The target is a DUF924 domain-containing protein from Hyphomicrobiales.

Target sequence: MDTIALPTSWKTDVLHFWFDELTPEDWFNGSDTLDGTITRRFREIHDQVAHQPPDDVWHEADSALAAIIVLDQFPRNMFRRQARAFATDTLAAQITHNAVDKGLDRSLDDDRKQFLYMPLMHSERLDDQERCVSLFEALGREKNLEFAREHRDVIARFGRFPHRNEALGRSSSEDELAYLEEARRYGQ

Starting minibinder sequence: MRLSPAMEAFVRRIKERNPERFGNRPHRVRPVRDARDAREWLALAAFLFLFDGRRYALVPDFFD

This is the structural model for those sequences.
């Protein structure tokens, strides 16, 4: 049992921050300032949700979405280039699967759905990637679908994301190194 | 897409002049085929630019 209780307002605080305080520029480009803000305000909430998601996460759309942002997005801001950035990806994907299986996503607008589904795009399991493609096909945002198919193709080819190998301490295969070299030549 | 050396240098200069925008994650060059394509890229916080009379987008790789 954790000795620190999750604030009762945690869901509202997370959703207000992400969807009302931040802009698409913040979401997609990020910044060092944003990383610092997320760490100061939400690190404890992240640790608590990662330890044990509140029960509402499994039954209510906004709770599921808030938990996913906390588990999938915030670590990428707080733990850049570290293995810890990915440590809660599997839990976030489980929450996505549960929400979709129960139809909780139906009540959400397209921006919220985008983030609800994103843990599946981050998954190194091919089944999750295939479901992600199907969800983004239904969403109808062509650029999101393009990214989902690119991610699915990487997992279909390698079984994992080669770009994560350095952060995760994984040795790249010869094929992965060739892939990474070609990716560098595509204007990164 | 594959970049020529001239375009690589052009893109590098854009990124170096705007480190706060481009310094926090990788950005990839994508072609912009028409006005709808441009709007969709802008919705993902892409930076649009012209090179040799064609439009391109520097698109953040936030899907990592």
């Amino acid at each position: 049992m954790d000795t620190i209780a999750l604030p009762t307002s945690w869901k509202t605080d997370v959703l207000h921050f992400w969807f009302d305080e931040l802009t698409p520029e913040d979401w997609f480009n990020g910044s060092d300032t944003l990383d610092g803000t997320i760490t100061r305000r939400f690190r404890e909430i992240h640790d608590q949700v990662a330890h044990q998601p509140p029960d509402d996460v499994w039954h209510e759309a906004d709770s599921a979405l808030a938990a996913i942002i906390v588990l999938d997005q915030f670590p990428r801001n707080m733990f850049r280039r570290q293995a810890r950035a990915f440590a809660t990806d599997t839990l976030a994907a489980q929450i996505t699967h549960n929400a979709v299986d129960k139809g909780l996503d139906r009540s959400l607008d397209d921006d919220r759905k985008q983030f609800l589904y994103m843990p599946l795009m981050h998954s190194e399991r091919l089944d999750d990637q295939e479901r992600c493609v199907s969800l983004f096909e239904a969403l109808g945002r062509e650029k999101n679908l393009e990214f989902a198919r690119e991610h699915r193709d990487v997992i279909a080819r390698f079984g994992r994301f080669p770009h994560r190998n350095e952060a995760l301490g994984r040795s790249s295969s010869e094929d992965e190194l060739a892939y990474l070299e070609e990716a560098r030549r595509y204007g990164q | 897409m594959r970049l020529s050396p001239a375009m690589e240098a052009f893109v590098r200069r854009i990124k170096e002049r705007n480190p706060e925008r481009f310094g926090n994650r990788p950005h990839r060059v994508r072609p912009v085929r028409d006005a709808r394509d441009a709007r969709e890229w802008l919705a993902l916080a892409a930076f649009l630019f012209l090179f040799d009379g064609r439009r391109y987008a520097l698109v953040p790789d936030f899907f990592d």

Every structure and every effect on binding here is computed, not measured.

Our first trial is p.Asp64Gln, in the binder's terminal loop, where the backbone hydrogen-bonds to target Arg76. Predicted affinity holds steady. Glutamine keeps that bond, so the negative charge seems dispensable. Only improvements are carried forward, and the starting design remains the current lead.

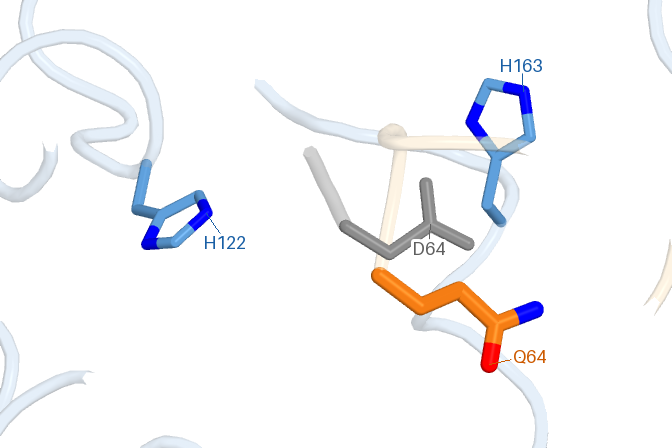
Here is p.Asp64Gln near target His122 and His163, with the old side chain gray, the new one orange and target residues blue. Each close-up shows one of several predicted models, with close polar atoms joined by dashes; the text follows the consensus of the predictions, so the two can differ.

Next comes p.Arg21Tyr + p.Arg36Ala + p.Asp37Trp. Loop residue Arg21 forms a salt bridge with target Glu25; in helix 2, Arg36 has no stable partner and Asp37 pairs with target Lys143. Computed binding goes down sharply. The binder can no longer be placed reliably, perhaps because both charge pairs are removed.

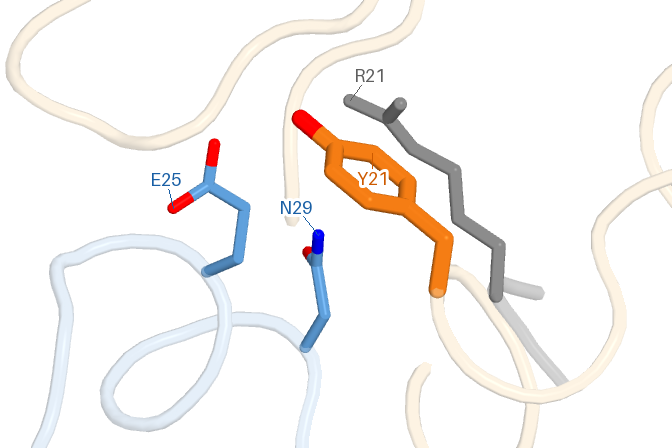
p.Arg21Tyr beside target Glu25 and Asn29.

Trial three is p.Asn24Ser + p.Ala43Val + p.Asp64Trp. Loop residue Asn24 bonds to the target's Gly30 backbone and rests against Ser31, helical Ala43 grazes its Pro24 and Phe28, and Asp64 holds its Arg76. The modelled interface deteriorates. Tryptophan adds contacts, but the shorter serine loses the Gly30 bond, which may outweigh them.

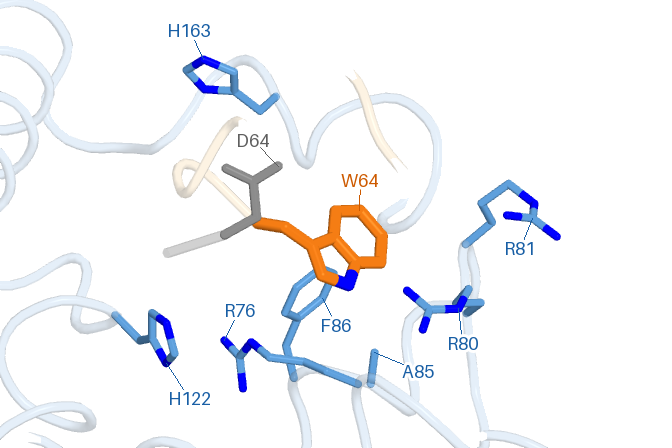
p.Asp64Trp among target Arg76, Arg81, Phe86 and His122.

Now p.Arg36Glu reverses the charge of that unpartnered helix residue. Computed binding is essentially unchanged. Glutamate finds no lasting partner either, which probably explains why.

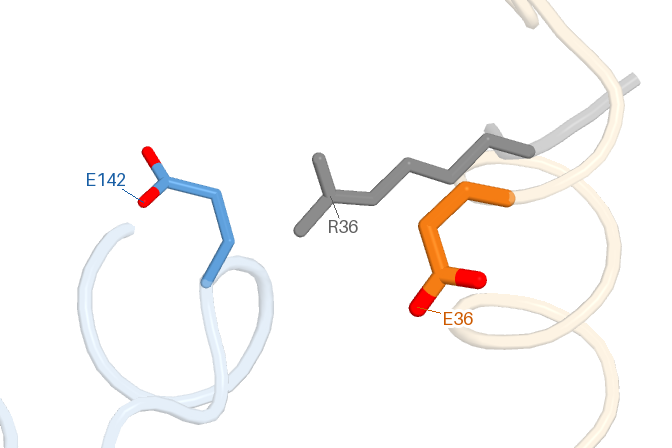
p.Arg36Glu near target Glu142.

Consider p.Arg30Tyr + p.Phe62Leu + p.Asp64Phe. Arg30, on strand 1, pairs with target Glu146 and Glu150, while the tail residues touch target Phe28 and Arg76. Predicted affinity decreases. The new rings meet target Phe147 and His163, but leucine only skims Phe28. The salt bridges, the Arg76 bond and binder His27's bond to target Asn29 all disappear, so the cost may be shared.

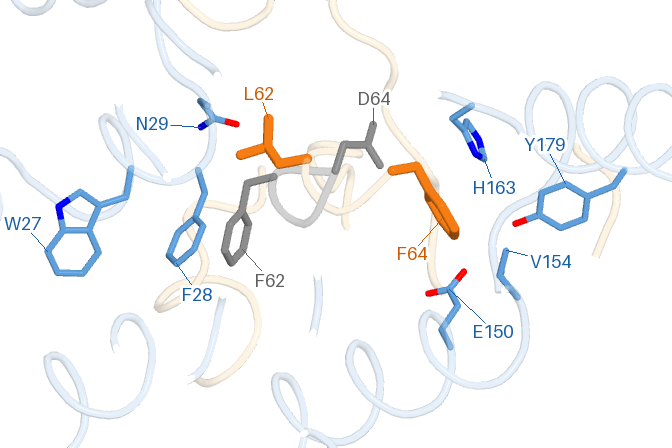
p.Phe62Leu + p.Asp64Phe with target Phe28 and His163.

With p.Leu44Gln, we change a helix 2 residue lying against target Phe28, Lys143 and Phe147. Predicted affinity stays level. Glutamine still reaches both rings, suggesting that covering them matters more than being strictly hydrophobic.

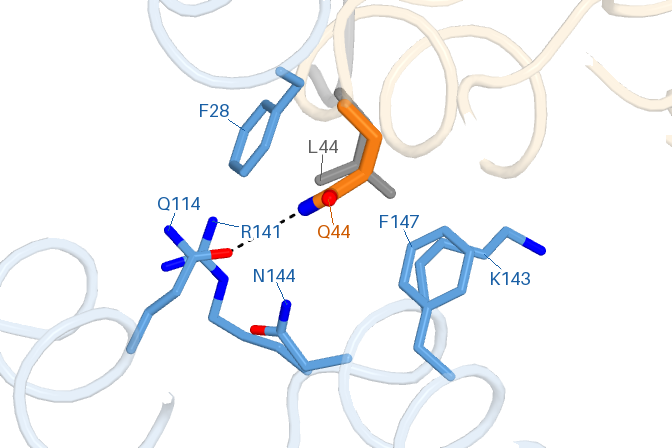
p.Leu44Gln with target Phe28, Lys143 and Phe147.

Trial seven, p.Arg30Phe, replaces only the arginine paired with target Glu146 and Glu150. The modelled interface is about as good as before. The ring settles against target Phe147, and this packing, with new bonds to target Gln188 elsewhere, may offset the lost salt bridges.

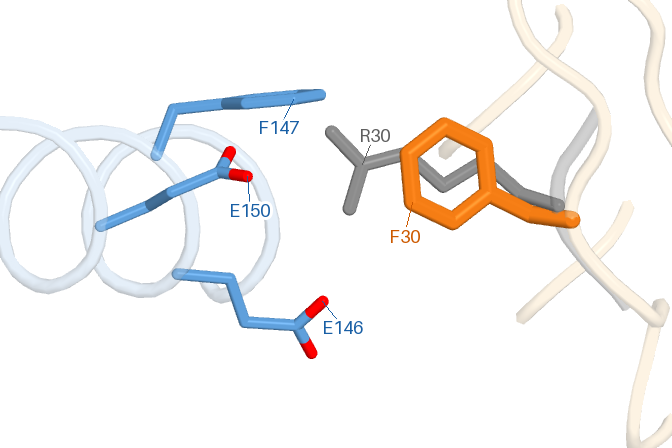
p.Arg30Phe beside target Glu146, Phe147 and Glu150.

Back in the tail, p.Phe63Val removes a ring that leans on target His151. Computed binding hardly moves. Valine contacts target His163 instead, so an aromatic side chain appears optional.

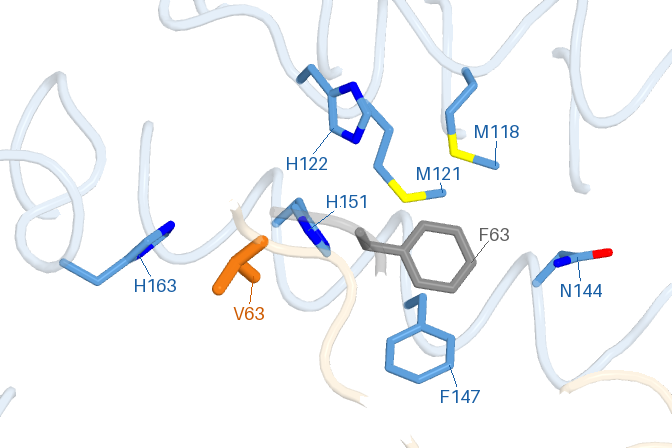
p.Phe63Val near target His151 and His163.

On strand 3, p.Pro60Leu replaces a proline resting on target Phe28. Predicted affinity is lower. Leucine lies against target Asn29 instead; binder His27 loses its bond there, and binder Val59 leaves target Phe147. Proline's compact, rigid ring may keep this region seated.

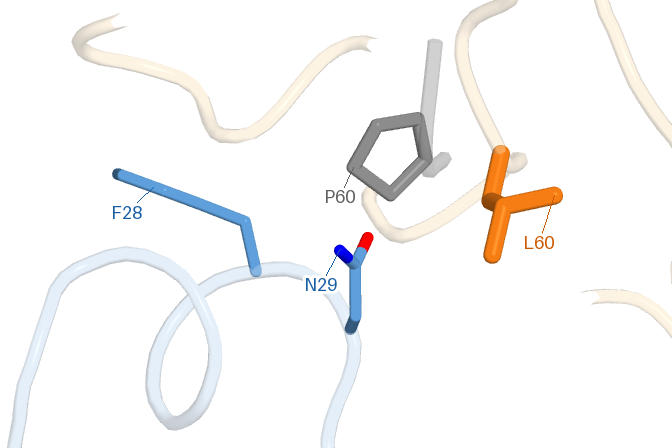
p.Pro60Leu beside target Phe28 and Asn29.

Just after helix 2 comes p.Ala45Gly. This alanine touches target Glu25 and Phe28, and its backbone bonds to target Asn29. Computed binding goes up, and this becomes the current lead. Glycine keeps only the backbone bond, but binder Arg21 now packs against Glu25, and binder Arg36 bonds to the target's Gly140 backbone. Removing the methyl group may let the binder settle more comfortably.

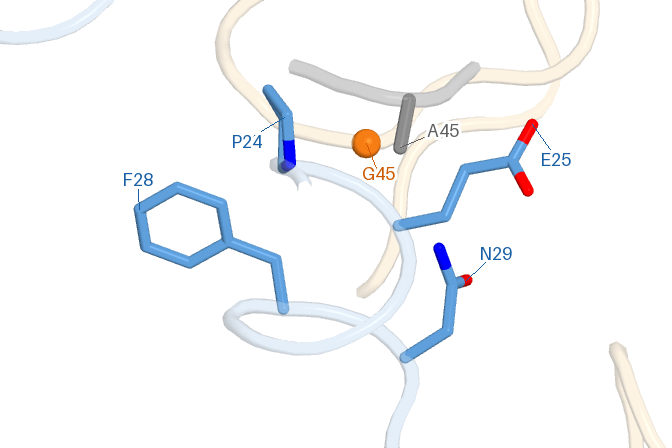
p.Ala45Gly with target Glu25, Phe28 and Asn29.

On that background we try p.Arg25His + p.Arg36Phe + p.Leu42Lys. Loop residue Arg25 and helical Arg36 bond to the target backbone at Phe28 and Gly140, and helical Leu42 brushes target Pro24. The modelled interface deteriorates badly. Lysine gains a salt bridge to target Glu25 and histidine meets target Asn29, but both backbone bonds vanish and helix 2 sheds further contacts, plausibly the greater effect.

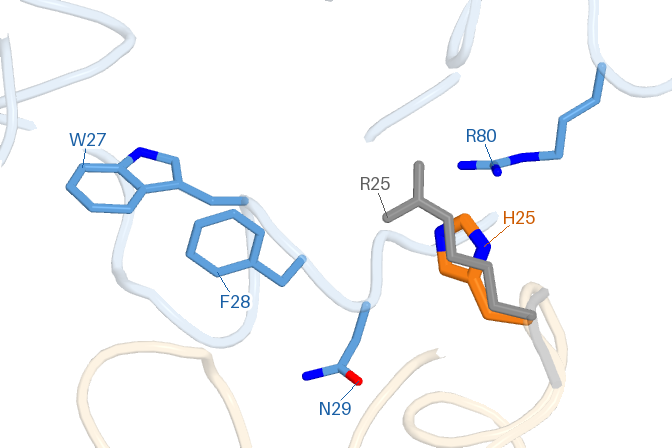
p.Arg25His near target Phe28, Asn29 and Arg80.

Trial twelve is p.Arg21Tyr + p.Val29Ile + p.Arg33Val. Arg21 pairs with target Glu25, Val29 on strand 1 has no regular partner, and loop residue Arg33 sits near the like-charged target Lys143. Predicted affinity is much lower. Neither new aliphatic residue engages the target, and tyrosine touches Glu25 without a salt bridge. Both trials containing Tyr21 suggest that this charge pair matters, though neither isolates it.

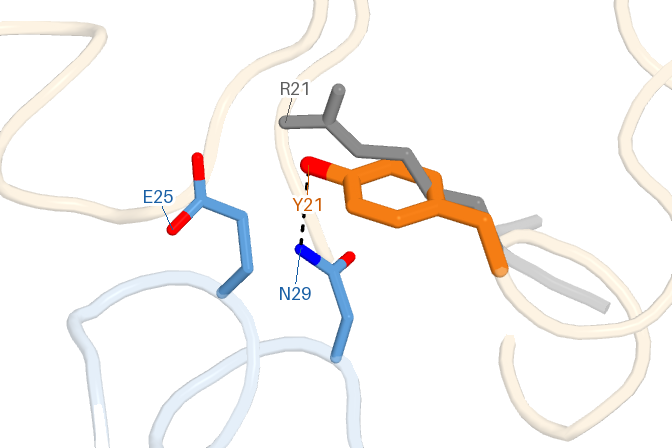
p.Arg21Tyr with target Glu25 and Asn29.

Within helix 2, take p.Arg36Gln + p.Glu40Leu + p.Leu44Met. Arg36 bonds to the target backbone at Gly140, Glu40 does so at Glu142 and Lys143, and Leu44 covers target Phe28, Lys143 and Phe147. Computed binding goes down. The binder shifts position, with glutamine on target Asp111, leucine on Lys143, and methionine on Met118 and Phe147. The lost hydrogen bonds may have been holding the helix in register.

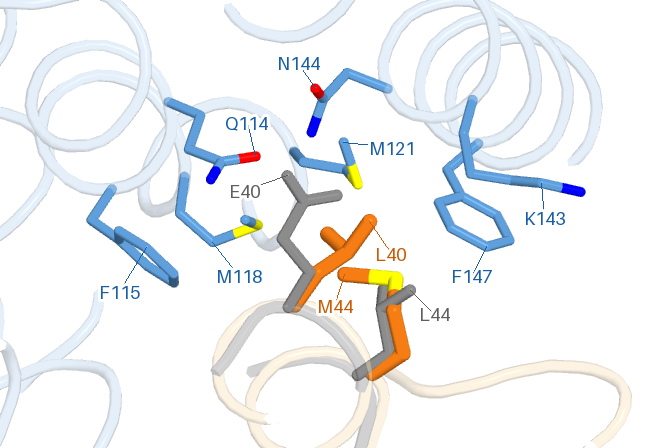
p.Glu40Leu + p.Leu44Met near target Met118, Lys143 and Phe147, with the old binder laid onto the new pose.

Next is p.Leu50Val + p.Phe62Leu + p.Asp64Phe. Leu50, on strand 2, makes no consistent contact. Phe62 touches target Phe28 and Phe147 and bonds through its backbone to target His151, as Asp64 does to target Arg76. Predicted affinity is about the same. Valine stays unengaged, leucine keeps both ring contacts, and Phe64 meets target His163, possibly compensating for the lost backbone bonds.

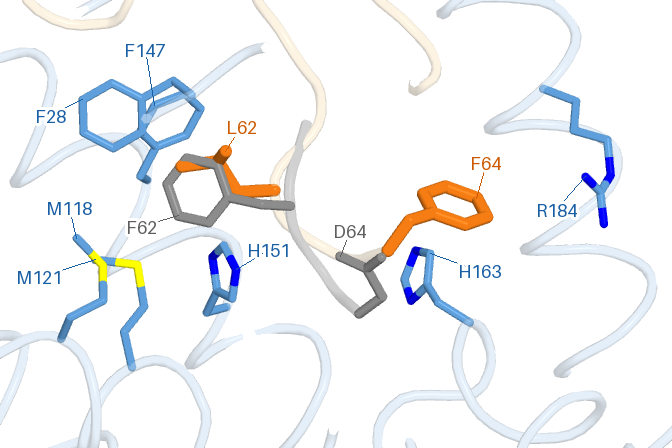
p.Phe62Leu + p.Asp64Phe among target Phe28, Phe147 and His163.

Trial fifteen, p.Ala43Gly + p.Phe62Gln + p.Asp64Arg, changes those same tail residues, along with the helical alanine that grazes target Pro24 and Phe28. The modelled interface improves, and all three changes enter the current lead. Glycine remains in marginal contact, while glutamine keeps target Phe147 and His151. Arginine hydrogen-bonds to target Gln73, and its backbone to target Arg76 and Arg164. That richer polar network is a plausible reason, but no change is tested alone.

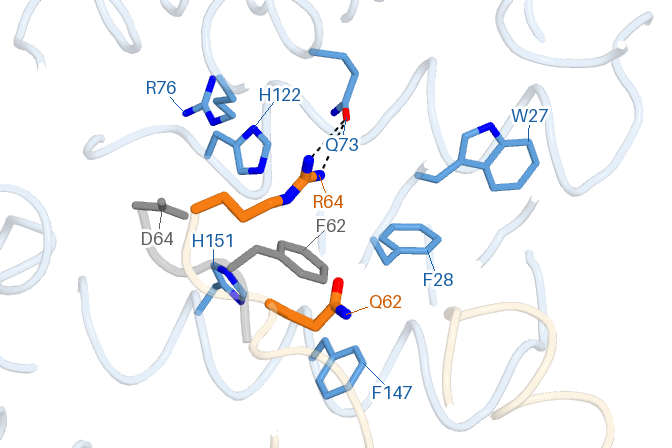
p.Phe62Gln + p.Asp64Arg with target Gln73, Arg76, Phe147 and His151.

Then comes p.Glu20Asp + p.His27Arg + p.Leu44His. Loop residue Glu20 brushes target Ser31, His27 on strand 1 bonds to target Asn29 and Gln188, and Leu44 spans target Phe28 and Phe147. Predicted affinity decreases. Aspartate has no stable contact, arginine keeps only Asn29, and histidine loses Phe28. Helix 2 also gives up bonds to the target backbone, so several losses probably add up.

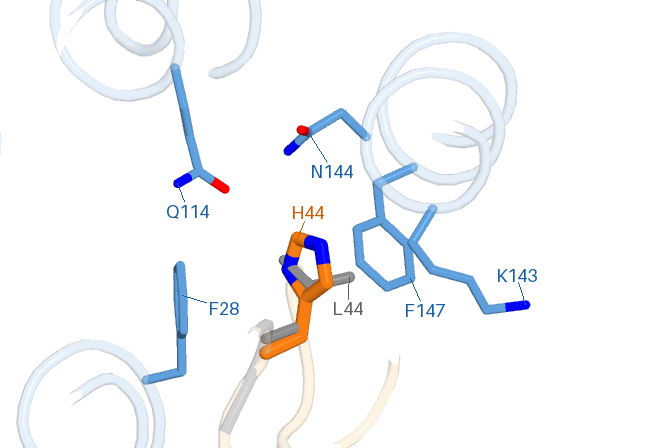
p.Leu44His near target Phe28, Lys143 and Phe147.

Now consider p.Pro60Ile + p.Gln62Ile + p.Arg64Leu. Pro60 rests on target Phe28 and Asn29, Gln62 on target Phe147 and His151, and Arg64 bonds to target Gln73, Arg76 and Arg164. Computed binding goes down steeply. Ile62 retains its partners, but leucine loses Gln73 and Arg164, and Ile60 leaves Phe28. Binder His27 loses target Asn29, just as with p.Pro60Leu, so both the proline and the polar tail may matter.

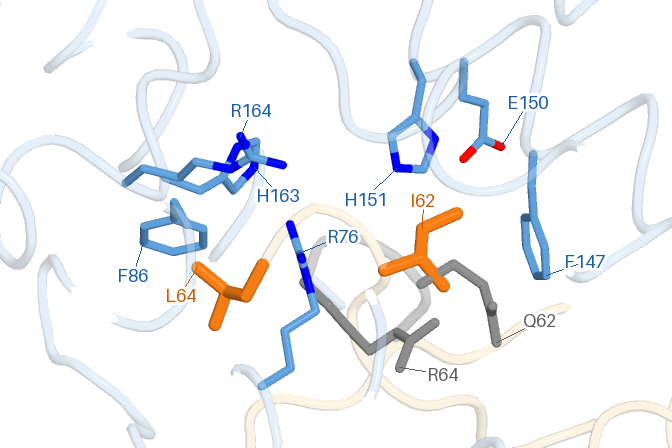
p.Gln62Ile + p.Arg64Leu among target Arg76, Phe147, His151 and His163.

Trial eighteen is p.Arg30Tyr + p.Trp41Tyr + p.Phe51Tyr. Arg30 now pairs only with target Glu146, Trp41 in helix 2 lies against target Lys143 and Phe147, and Phe51 on strand 2 has no steady partner. Predicted affinity increases, and the changes are kept. Tyr30 takes over Phe147, Tyr41 stays on Lys143, and Tyr51 remains unengaged, while binder Arg28 gains target Ala183 and Tyr186. A ring at position 30 brings no gain in earlier trials, so any benefit probably depends on its neighbors.

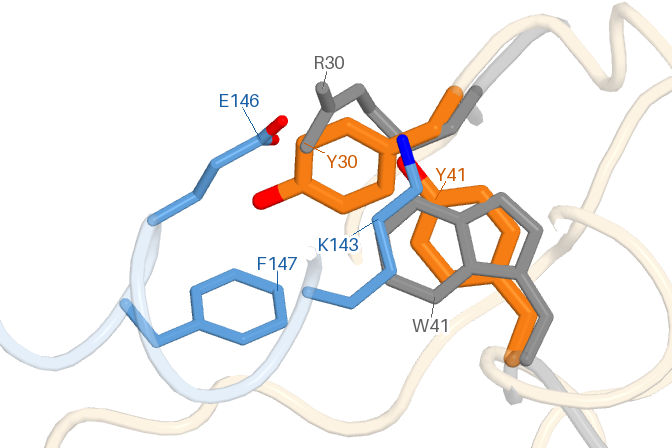
p.Arg30Tyr + p.Trp41Tyr beside target Lys143, Glu146 and Phe147.

That gives the best design overall, with predicted affinity far higher than at the start and a confidently modelled interface. It carries p.Arg30Tyr + p.Trp41Tyr + p.Ala43Gly + p.Ala45Gly + p.Phe51Tyr + p.Phe62Gln + p.Asp64Arg.

Final sequence: MRLSPAMEAFVRRIKERNPERFGNRPHRVYPVRDARDAREYLGLGAFLFLYDGRRYALVPDQFR

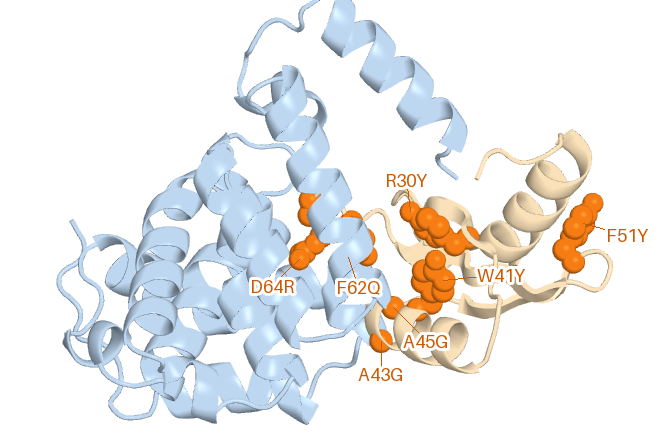
The whole final complex, with the target pale blue, the binder pale orange and changed side chains as orange spheres.

So what does this target want? The predictions favor covering its Phe28 and Phe147, here with binder Pro60, Leu44, Tyr30 and Gln62. Around that packing they favor polar anchors: binder Arg21 and Asp37 opposite target Glu25 and Lys143, binder His27 on target Asn29, binder Glu40 on the target backbone, and binder Arg64 reaching target Gln73. They also favor glycine at binder position 45, the only gain traced to a single change.

They argue against replacing binder Pro60 with a larger aliphatic residue. Less certainly, since those changes come in groups, they also argue against trading the polar anchors for hydrophobic bulk.